A nanobody against a DUF2226 domain-containing protein

The starting design is a nanobody that lies across several strands of a DUF2226 domain-containing protein from Candidatus Micrarchaeota. Its structures and all the binding effects below are predicted by computation, with nothing measured in the laboratory.

Target: MPLSVIHSFIHQTEEKTTSLTISLGDCRSGDCALFMTLSDKVNKNRVKLDADEVAGLADALEKNKSWSAFHTFTTLENVEKKNRISYNEGFFSVEGNTKIAMKLGDSERAAFKRVLEFAFNKMIEGKLEQGKKFEK

Starting nanobody: QVQLQESGGGLVQPGGSLRLSCAASGSVSSSDPMGWYRQTPGNQRELVATILSPDLTDYADSLKGRFTISRENAENTVYLQMNSLKPEDTAIYYCKYSRFTEKGPLDEYWGQGTQVTVSS

Computed backbone of the complex, before any changes:
């Protein structure tokens, strides 16, 4: 499934590098979802957000309010897995087997919000195009 | 539930130092953020510092360099080292612990506060 990276945030210190990469699926093909990958040198946590979650996170970033989303899914081996995405106290995090977190500055919050708004619009455009296909 | 116990406040002269402590007990996790806020009469609580891990901290801009937040993982205890204290640092200092519940809402817990007075 092809993903297009639309933005990245990279934090590098002497001790570690942490990155947040925001990608969008091809909304014209029905793969209309936003993906976020939060990684450090060792681990990567990827999460999929639907349009409502994208809107909710964008609102939380704008207002600097806490927000979370909780995902449960089942692997091919029938193992139940959980991911939590959260923004709290200036920290953006994704927790799976491990927790990876990033502190967002004011400018990064503003940019992240704008990226999420862009993605939301693309996701809604894709839903509209899917609806047109079924009208005929 | 979570209980927070602050200590270390008191009266100090300008230029002096204090170290505040906050011990969290109950159903707490070292992977949840903790922090310090302060409040003067007639004003809302304002951020002093928050910490998630030793390398993930946040400070009010005006306090960076004078105040240092740290956390003891094994005890779920957070500290605030306050140096070069000024009269405007006089306030009640509150410890905060927050976490998301499994269903999503944020639970916030506050201590009772500890008074810091900077005065000659």
């Amino acid at each position: 499934m092809p993903l297009s990276v639309i933005h990245s945030f990279i934090h590098q210190t002497e001790e570690k590098t942490t990155s947040l990469t925001i990608s969008l699926g091809d909304c014209r093909s029905g793969d209309c979802a936003l993906f976020m990958t939060l990684s450090d040198k060792v681990n990567k946590n990827r999460v999929k957000l639907d349009a409502d979650e994208v809107a909710g996170l964008a609102d939380a970033l704008e207002k600097n309010k806490s927000w979370s989303a909780f995902h449960t899914f089942t692997t091919l081996e029938n193992v139940e897995k959980k991911n939590r995405i959260s923004y709290n106290e200036g920290f953006f995090s994704v927790e799976g087997n491990t927790k990876i977190a990033m502190k967002l500055g004011d400018s990064e919050r503003a940019a992240f919000k704008r990226v999420l708004e862009f993605a939301f619009n693309k996701m809604i455009e894709g839903k509209l195009e899917q609806g047109k296909k079924f009208e005929k | 539930q979570v209980q927070l116990q602050e200590s270390g406040g008191g009266l100090v002269q300008p230029g002096g130092s204090l170290r505040l402590s906050c011990a969290a007990s109950g159903s707490v996790s070292s992977s949840d953020p903790m922090g310090w806020y302060r409040q003067t009469p007639g004003n809302q609580r304002e951020l002093v510092a928050t910490i998630l891990s030793p390398d993930l901290t946040d400070y009010a801009d005006s306090l960076k360099g004078r105040f240092t937040i740290s956390r003891e993982n094994a005890e779920n205890t957070v500290y605030l080292q306050m140096n070069s204290l000024k009269p405007e640092d006089t306030a009640i200092y509150y410890c905060k612990y927050s976490r998301f519940t499994e269903k999503g809402p944020l639970d916030e817990y506050w201590g009772q506060g500890t008074q810091v007075t900077v005065s000659s």

Residues are numbered sequentially along each chain, not by an antibody scheme. The binder's P33, L52 and L56 gather around target F91, while its F100 lies over target S66, W67, S68, S86 and N88. Salt bridges join binder D55, D58, K96 and E102 to target K16, K103, E89 and K82, respectively. Each mutant is made from the baseline, the best design so far, and compared with it.

1. What does P33->L/D58->N do in CDR1 and CDR2? The mutant ranks better and becomes the baseline. Leucine keeps proline's contacts with target E89 and F91 and also reaches N88. Asparagine trades the salt bridge to target K103 for a hydrogen bond and adds packing against F91. Fuller coverage of this aromatic ring may help, but neither mutation can be credited alone.

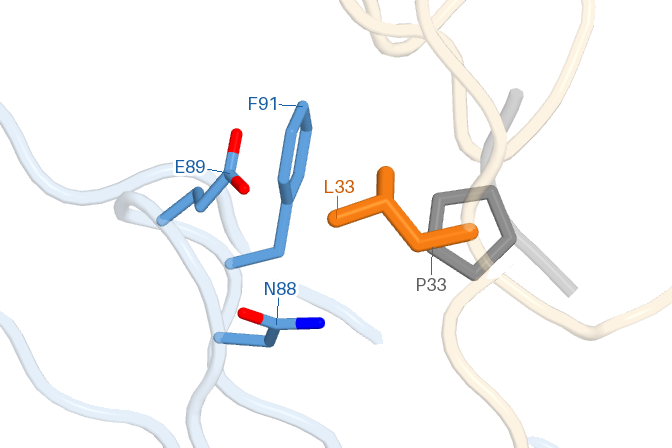
P33->L beside target N88, E89 and F91, with the old side chain gray, the new one orange and target residues blue. Dashes in these pictures mark polar contacts in a single prediction; the text goes by what most predictions agree on, which may be fewer bonds.

2. How does S31->K/L106->Y fare, in CDR1 and CDR3? It ranks far worse. In the baseline, S31 hydrogen-bonds through its backbone to target K99, and L106 rests against target S66 and N88. The mutant cannot be placed reliably on the target, so any explanation is tentative: lysine may repel K99, or tyrosine may be too bulky.

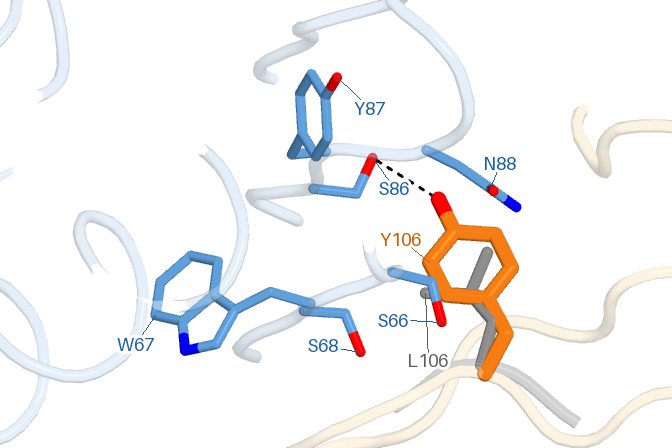
L106->Y with target S66, W67, S68, S86, Y87 and N88.

3. What happens with G104->N in CDR3? It is predicted to be harmless, with no real gain, and is not kept. Glycine's backbone hydrogen bonds to target S68 disappear, and asparagine finds no lasting partner. Binder F100 meanwhile picks up target S66, W67 and N88, which may offset the loss.

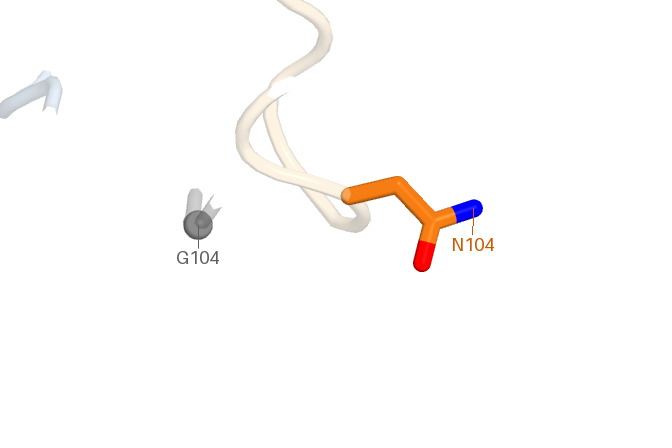
G104->N, with the old binder laid onto the new pose and no target residue near enough to draw.

4. What is the effect of L33->S? The rank is about the same, and leucine stays. Serine gives up packing against target N88, E89 and F91 but hydrogen-bonds to N88. The polar contact seems to compensate for the lost nonpolar surface.

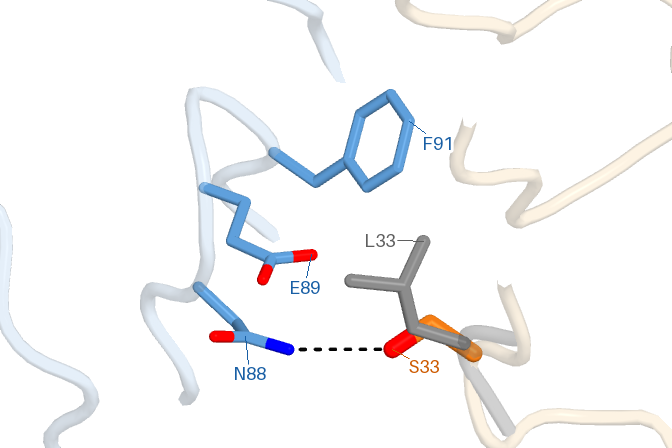
L33->S beside target N88, E89 and F91.

5. What follows from D107->E in CDR3? This mutation is predicted to be helpful and joins the baseline. Neither acid holds a steady contact with the target. Elsewhere, binder F100 moves off target F70 and onto S66, W67 and N88, but mutant 3 gains those same contacts without improving, so the interface does not clearly explain the benefit.

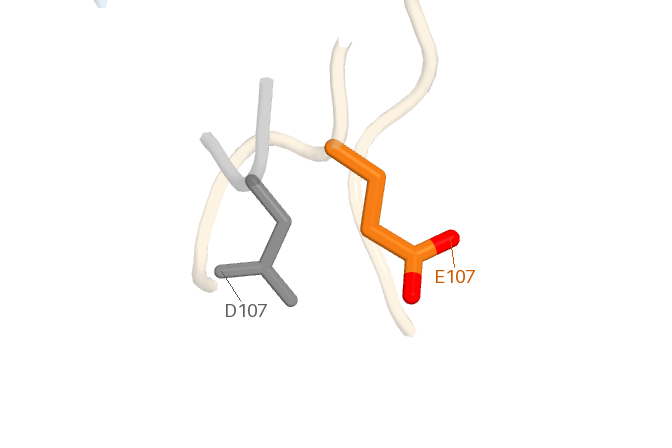
D107->E, with no target residue near enough to draw.

6. How does P105->V in CDR3 compare? It is predicted to be harmless but no better, so the baseline stands. Neither residue touches the target consistently, and the loop apparently does not need proline's rigid ring here.

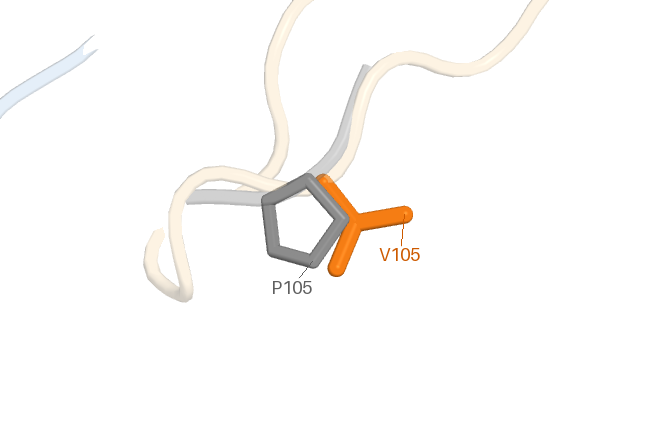
P105->V, with no target residue near enough to draw.

7. Where does L33->T rank? It ranks worse. Leucine packs against target E89 and F91, whereas threonine keeps only F91, and binder N58 loses its own contact with that ring. Serine sheds similar packing without penalty, so the difference may be that threonine forms no compensating hydrogen bond to target N88.

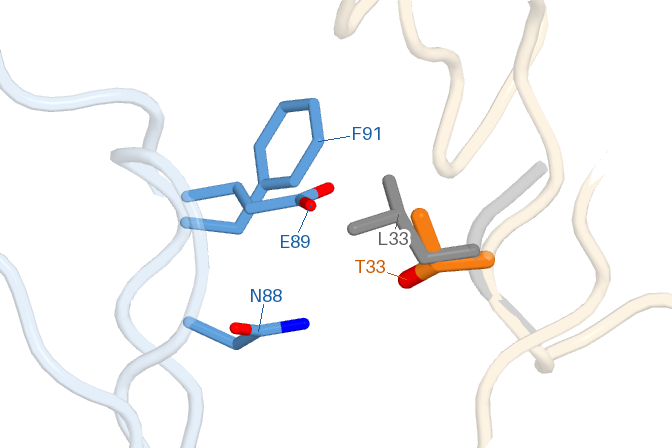
L33->T beside target N88, E89 and F91.

8. What does L52->I/L106->I do in CDR2 and CDR3? The pair is predicted to be very harmful. I52 still packs against target F91, but I106 only grazes target S66 and N88, where leucine rested, and binder G104 loses its backbone hydrogen bond to target S68. Isoleucine branches closer to the backbone and may fit poorly at 106, although a cost at 52 cannot be excluded.

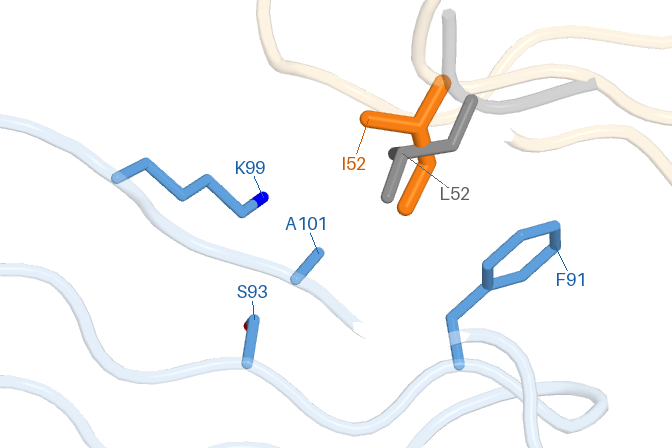
L52->I with target F91, S93, K99 and A101.

9. How does S98->P in CDR3 turn out? The mutant ranks worse. Serine and proline both make only marginal contact with target N88 and E89, so the contacts offer no explanation. Proline restricts the backbone and removes its amide hydrogen, which could disturb the loop leading to binder F100.

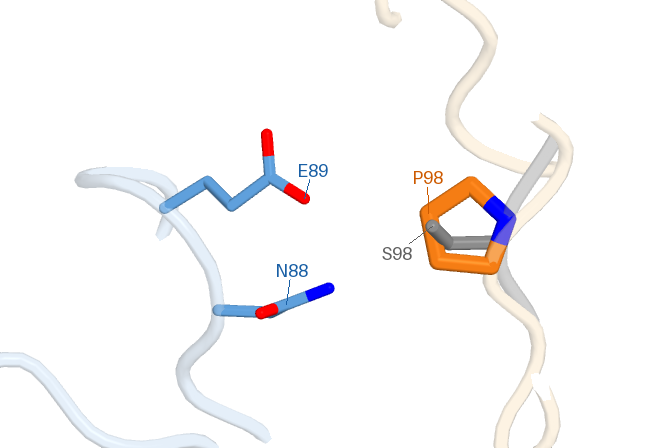
S98->P near target N88 and E89.

10. What comes of L106->N? It is predicted to be harmful. Asparagine stays against target S66 and forms hydrogen bonds to S66 and S68, but loses leucine's contact with N88. The binder shifts, and its F100 leaves target S66, W67 and N88. The new bonds apparently do not repay the disturbed packing.

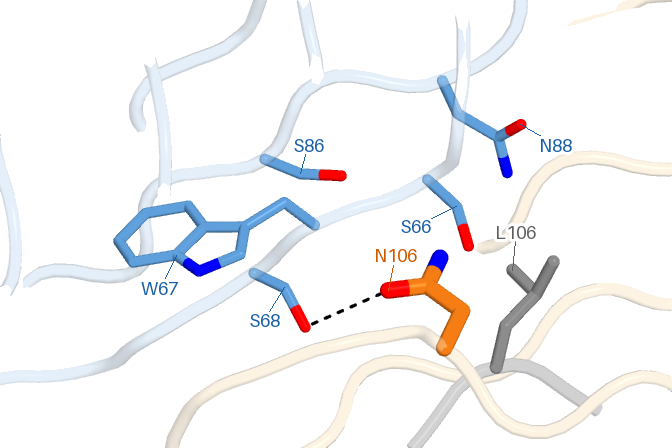
L106->N with target S66, W67, S68, S86 and N88.

11. What is the result of S98->D/F100->M in CDR3? It ranks worse. Aspartate hydrogen-bonds to target N88, which serine hardly reaches, but brings a negative charge close to target E89. Methionine keeps target S68, R84 and S86 and adds F70, yet abandons phenylalanine's contacts with S66, W67 and N88. Charge repulsion, loss of the flat ring, or both could be responsible.

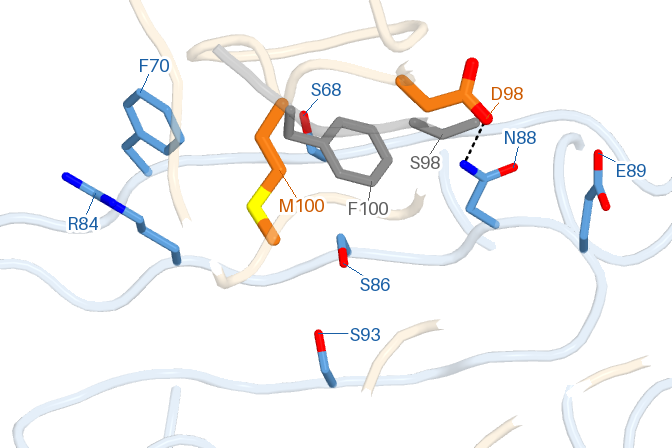
S98->D/F100->M with target S68, F70, R84, S86, N88 and E89.

12. What happens when G104->N/P105->V are made together? The pair is predicted to be helpful and is carried forward. Where glycine offered a backbone hydrogen bond to target S68, asparagine bonds to target S68, R84 and the backbone of F70, and packs against S68 and A69. Position 105 still has no steady contact. Neither mutation helps alone, so removing proline may let the loop present asparagine to the strand, though mutant 3 also lacks D107->E.

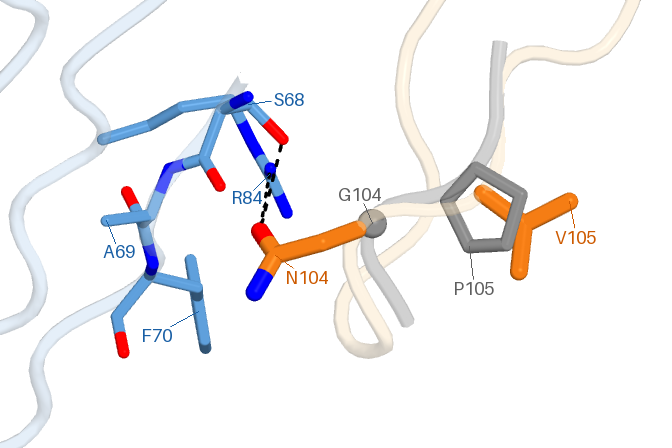
G104->N/P105->V beside target S68, A69, F70 and R84.

13. How does L33->Y/E102->N fare, in CDR1 and CDR3? It ranks level with the baseline and is not adopted. Tyrosine keeps target F91 and exchanges E89 for N88. N102 stays against target F70, replacing glutamate's salt bridge to K82 with a hydrogen bond to R84. Both swaps may be even trades, or their effects may cancel.

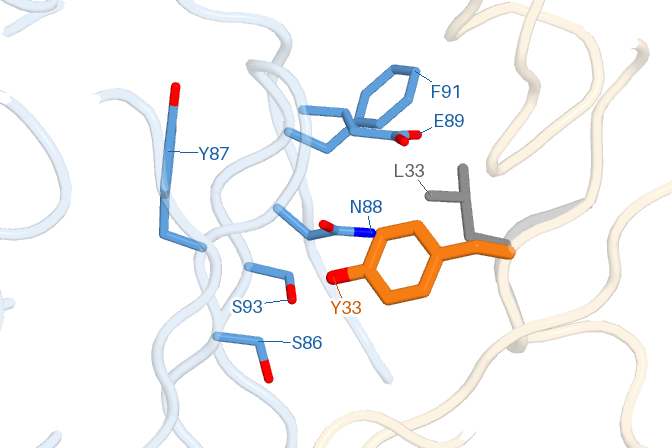
L33->Y with target S86, Y87, N88, E89, F91 and S93.

14. What does T57->Y do in CDR2? It is predicted to be harmless, without earning a place in the baseline. Like threonine, tyrosine merely brushes target F91 and K103, while binder N58 slips off F91. The larger ring seems to find little surface to use.

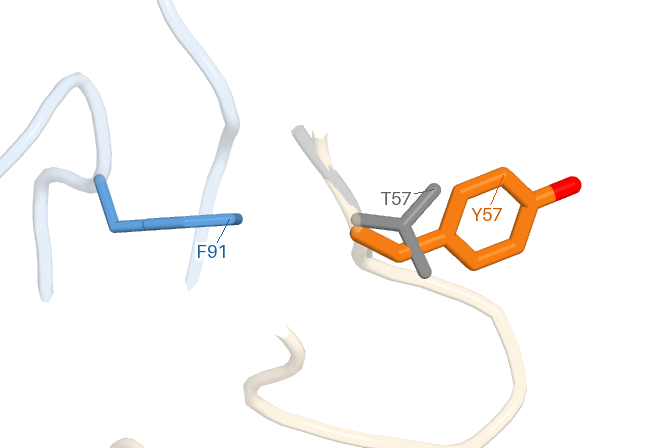
T57->Y near target F91.

15. Where does S31->N/F100->L rank? It ranks far worse. N31 preserves serine's packing and backbone hydrogen bond with target K99. L100 keeps target S66, W67 and S68 and bonds to R84 through its backbone, but no longer packs against R84, S86 or N88. Binder N104 also loses target A69 and R84. The smaller side chain at 100 is the likelier cause, though it is not tested alone.

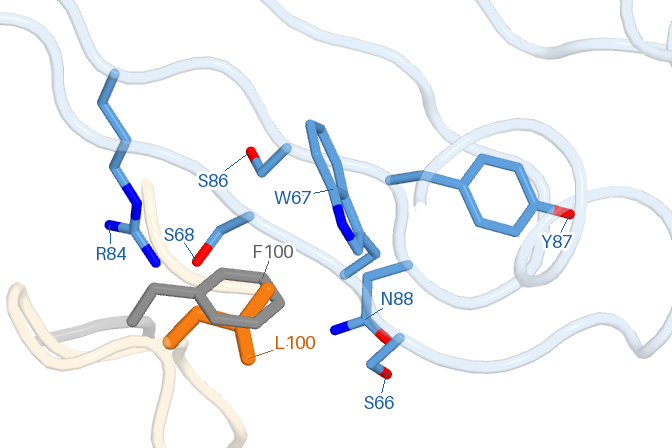
F100->L with target S66, W67, S68, R84, S86, Y87 and N88.

16. What is the effect of F100->Y? It is predicted to be very harmful. Tyrosine hydrogen-bonds to target S66 and to the backbone of W67 and Y87, but loses phenylalanine's packing against S66 and N88. Burying a hydroxyl means stripping away its water and making room for it, and those costs may outweigh the new bonds.

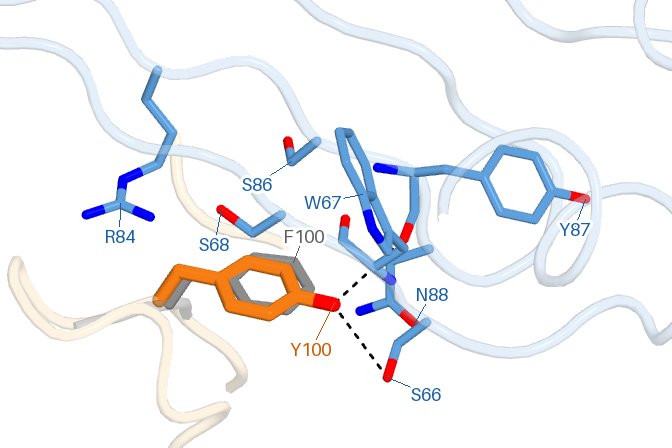
F100->Y with target S66, W67, S68, R84, S86, Y87 and N88.

The best design overall is mutant 12, carrying P33->L/D58->N/G104->N/P105->V/D107->E. It ranks far better than the start, and its interface is predicted with confidence.

Final nanobody: QVQLQESGGGLVQPGGSLRLSCAASGSVSSSDLMGWYRQTPGNQRELVATILSPDLTNYADSLKGRFTISRENAENTVYLQMNSLKPEDTAIYYCKYSRFTEKNVLEEYWGQGTQVTVSS

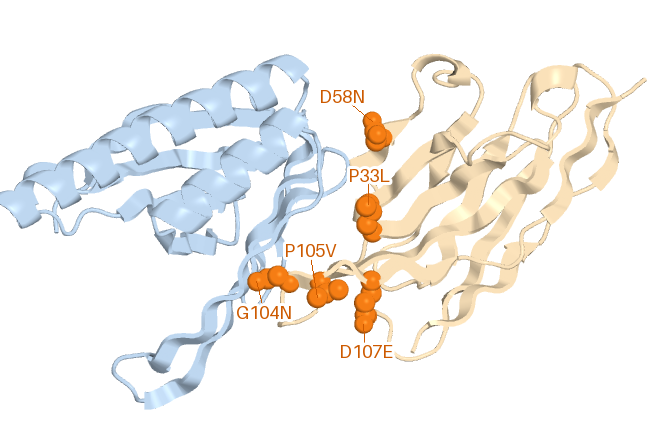
The final complex, with the target pale blue, the binder pale orange and the side chains that differ from the start as orange spheres.

For this target, the predictions favor phenylalanine at binder position 100, spanning target S66, W67, S68, R84, S86 and N88. Beside it they favor asparagine at 104, bonding to target S68, F70 and R84, in combination with V105 and E107. Leucine is preferred at 106, even though its packing on target S66 fades in the final design.

Around target F91, the favored arrangement is leucines at binder 33, 52 and 56 with asparagine at 58, although 33 also accepts serine or, alongside E102->N, tyrosine. The modelled interface also retains polar links from binder S31 to target K99, from Y37 and K96 to target E89, from D55 to target K16 and from E102 to target K82, none of them tested alone.

The predictions argue against tyrosine at 100, asparagine at 106, proline at 98 and threonine at 33. From paired mutations, they also caution against other replacements at 100 and 106, lysine at 31 and an acid at 98 near target E89. Extra hydrogen bonds appear useful here only when the packing of binder F100 is preserved.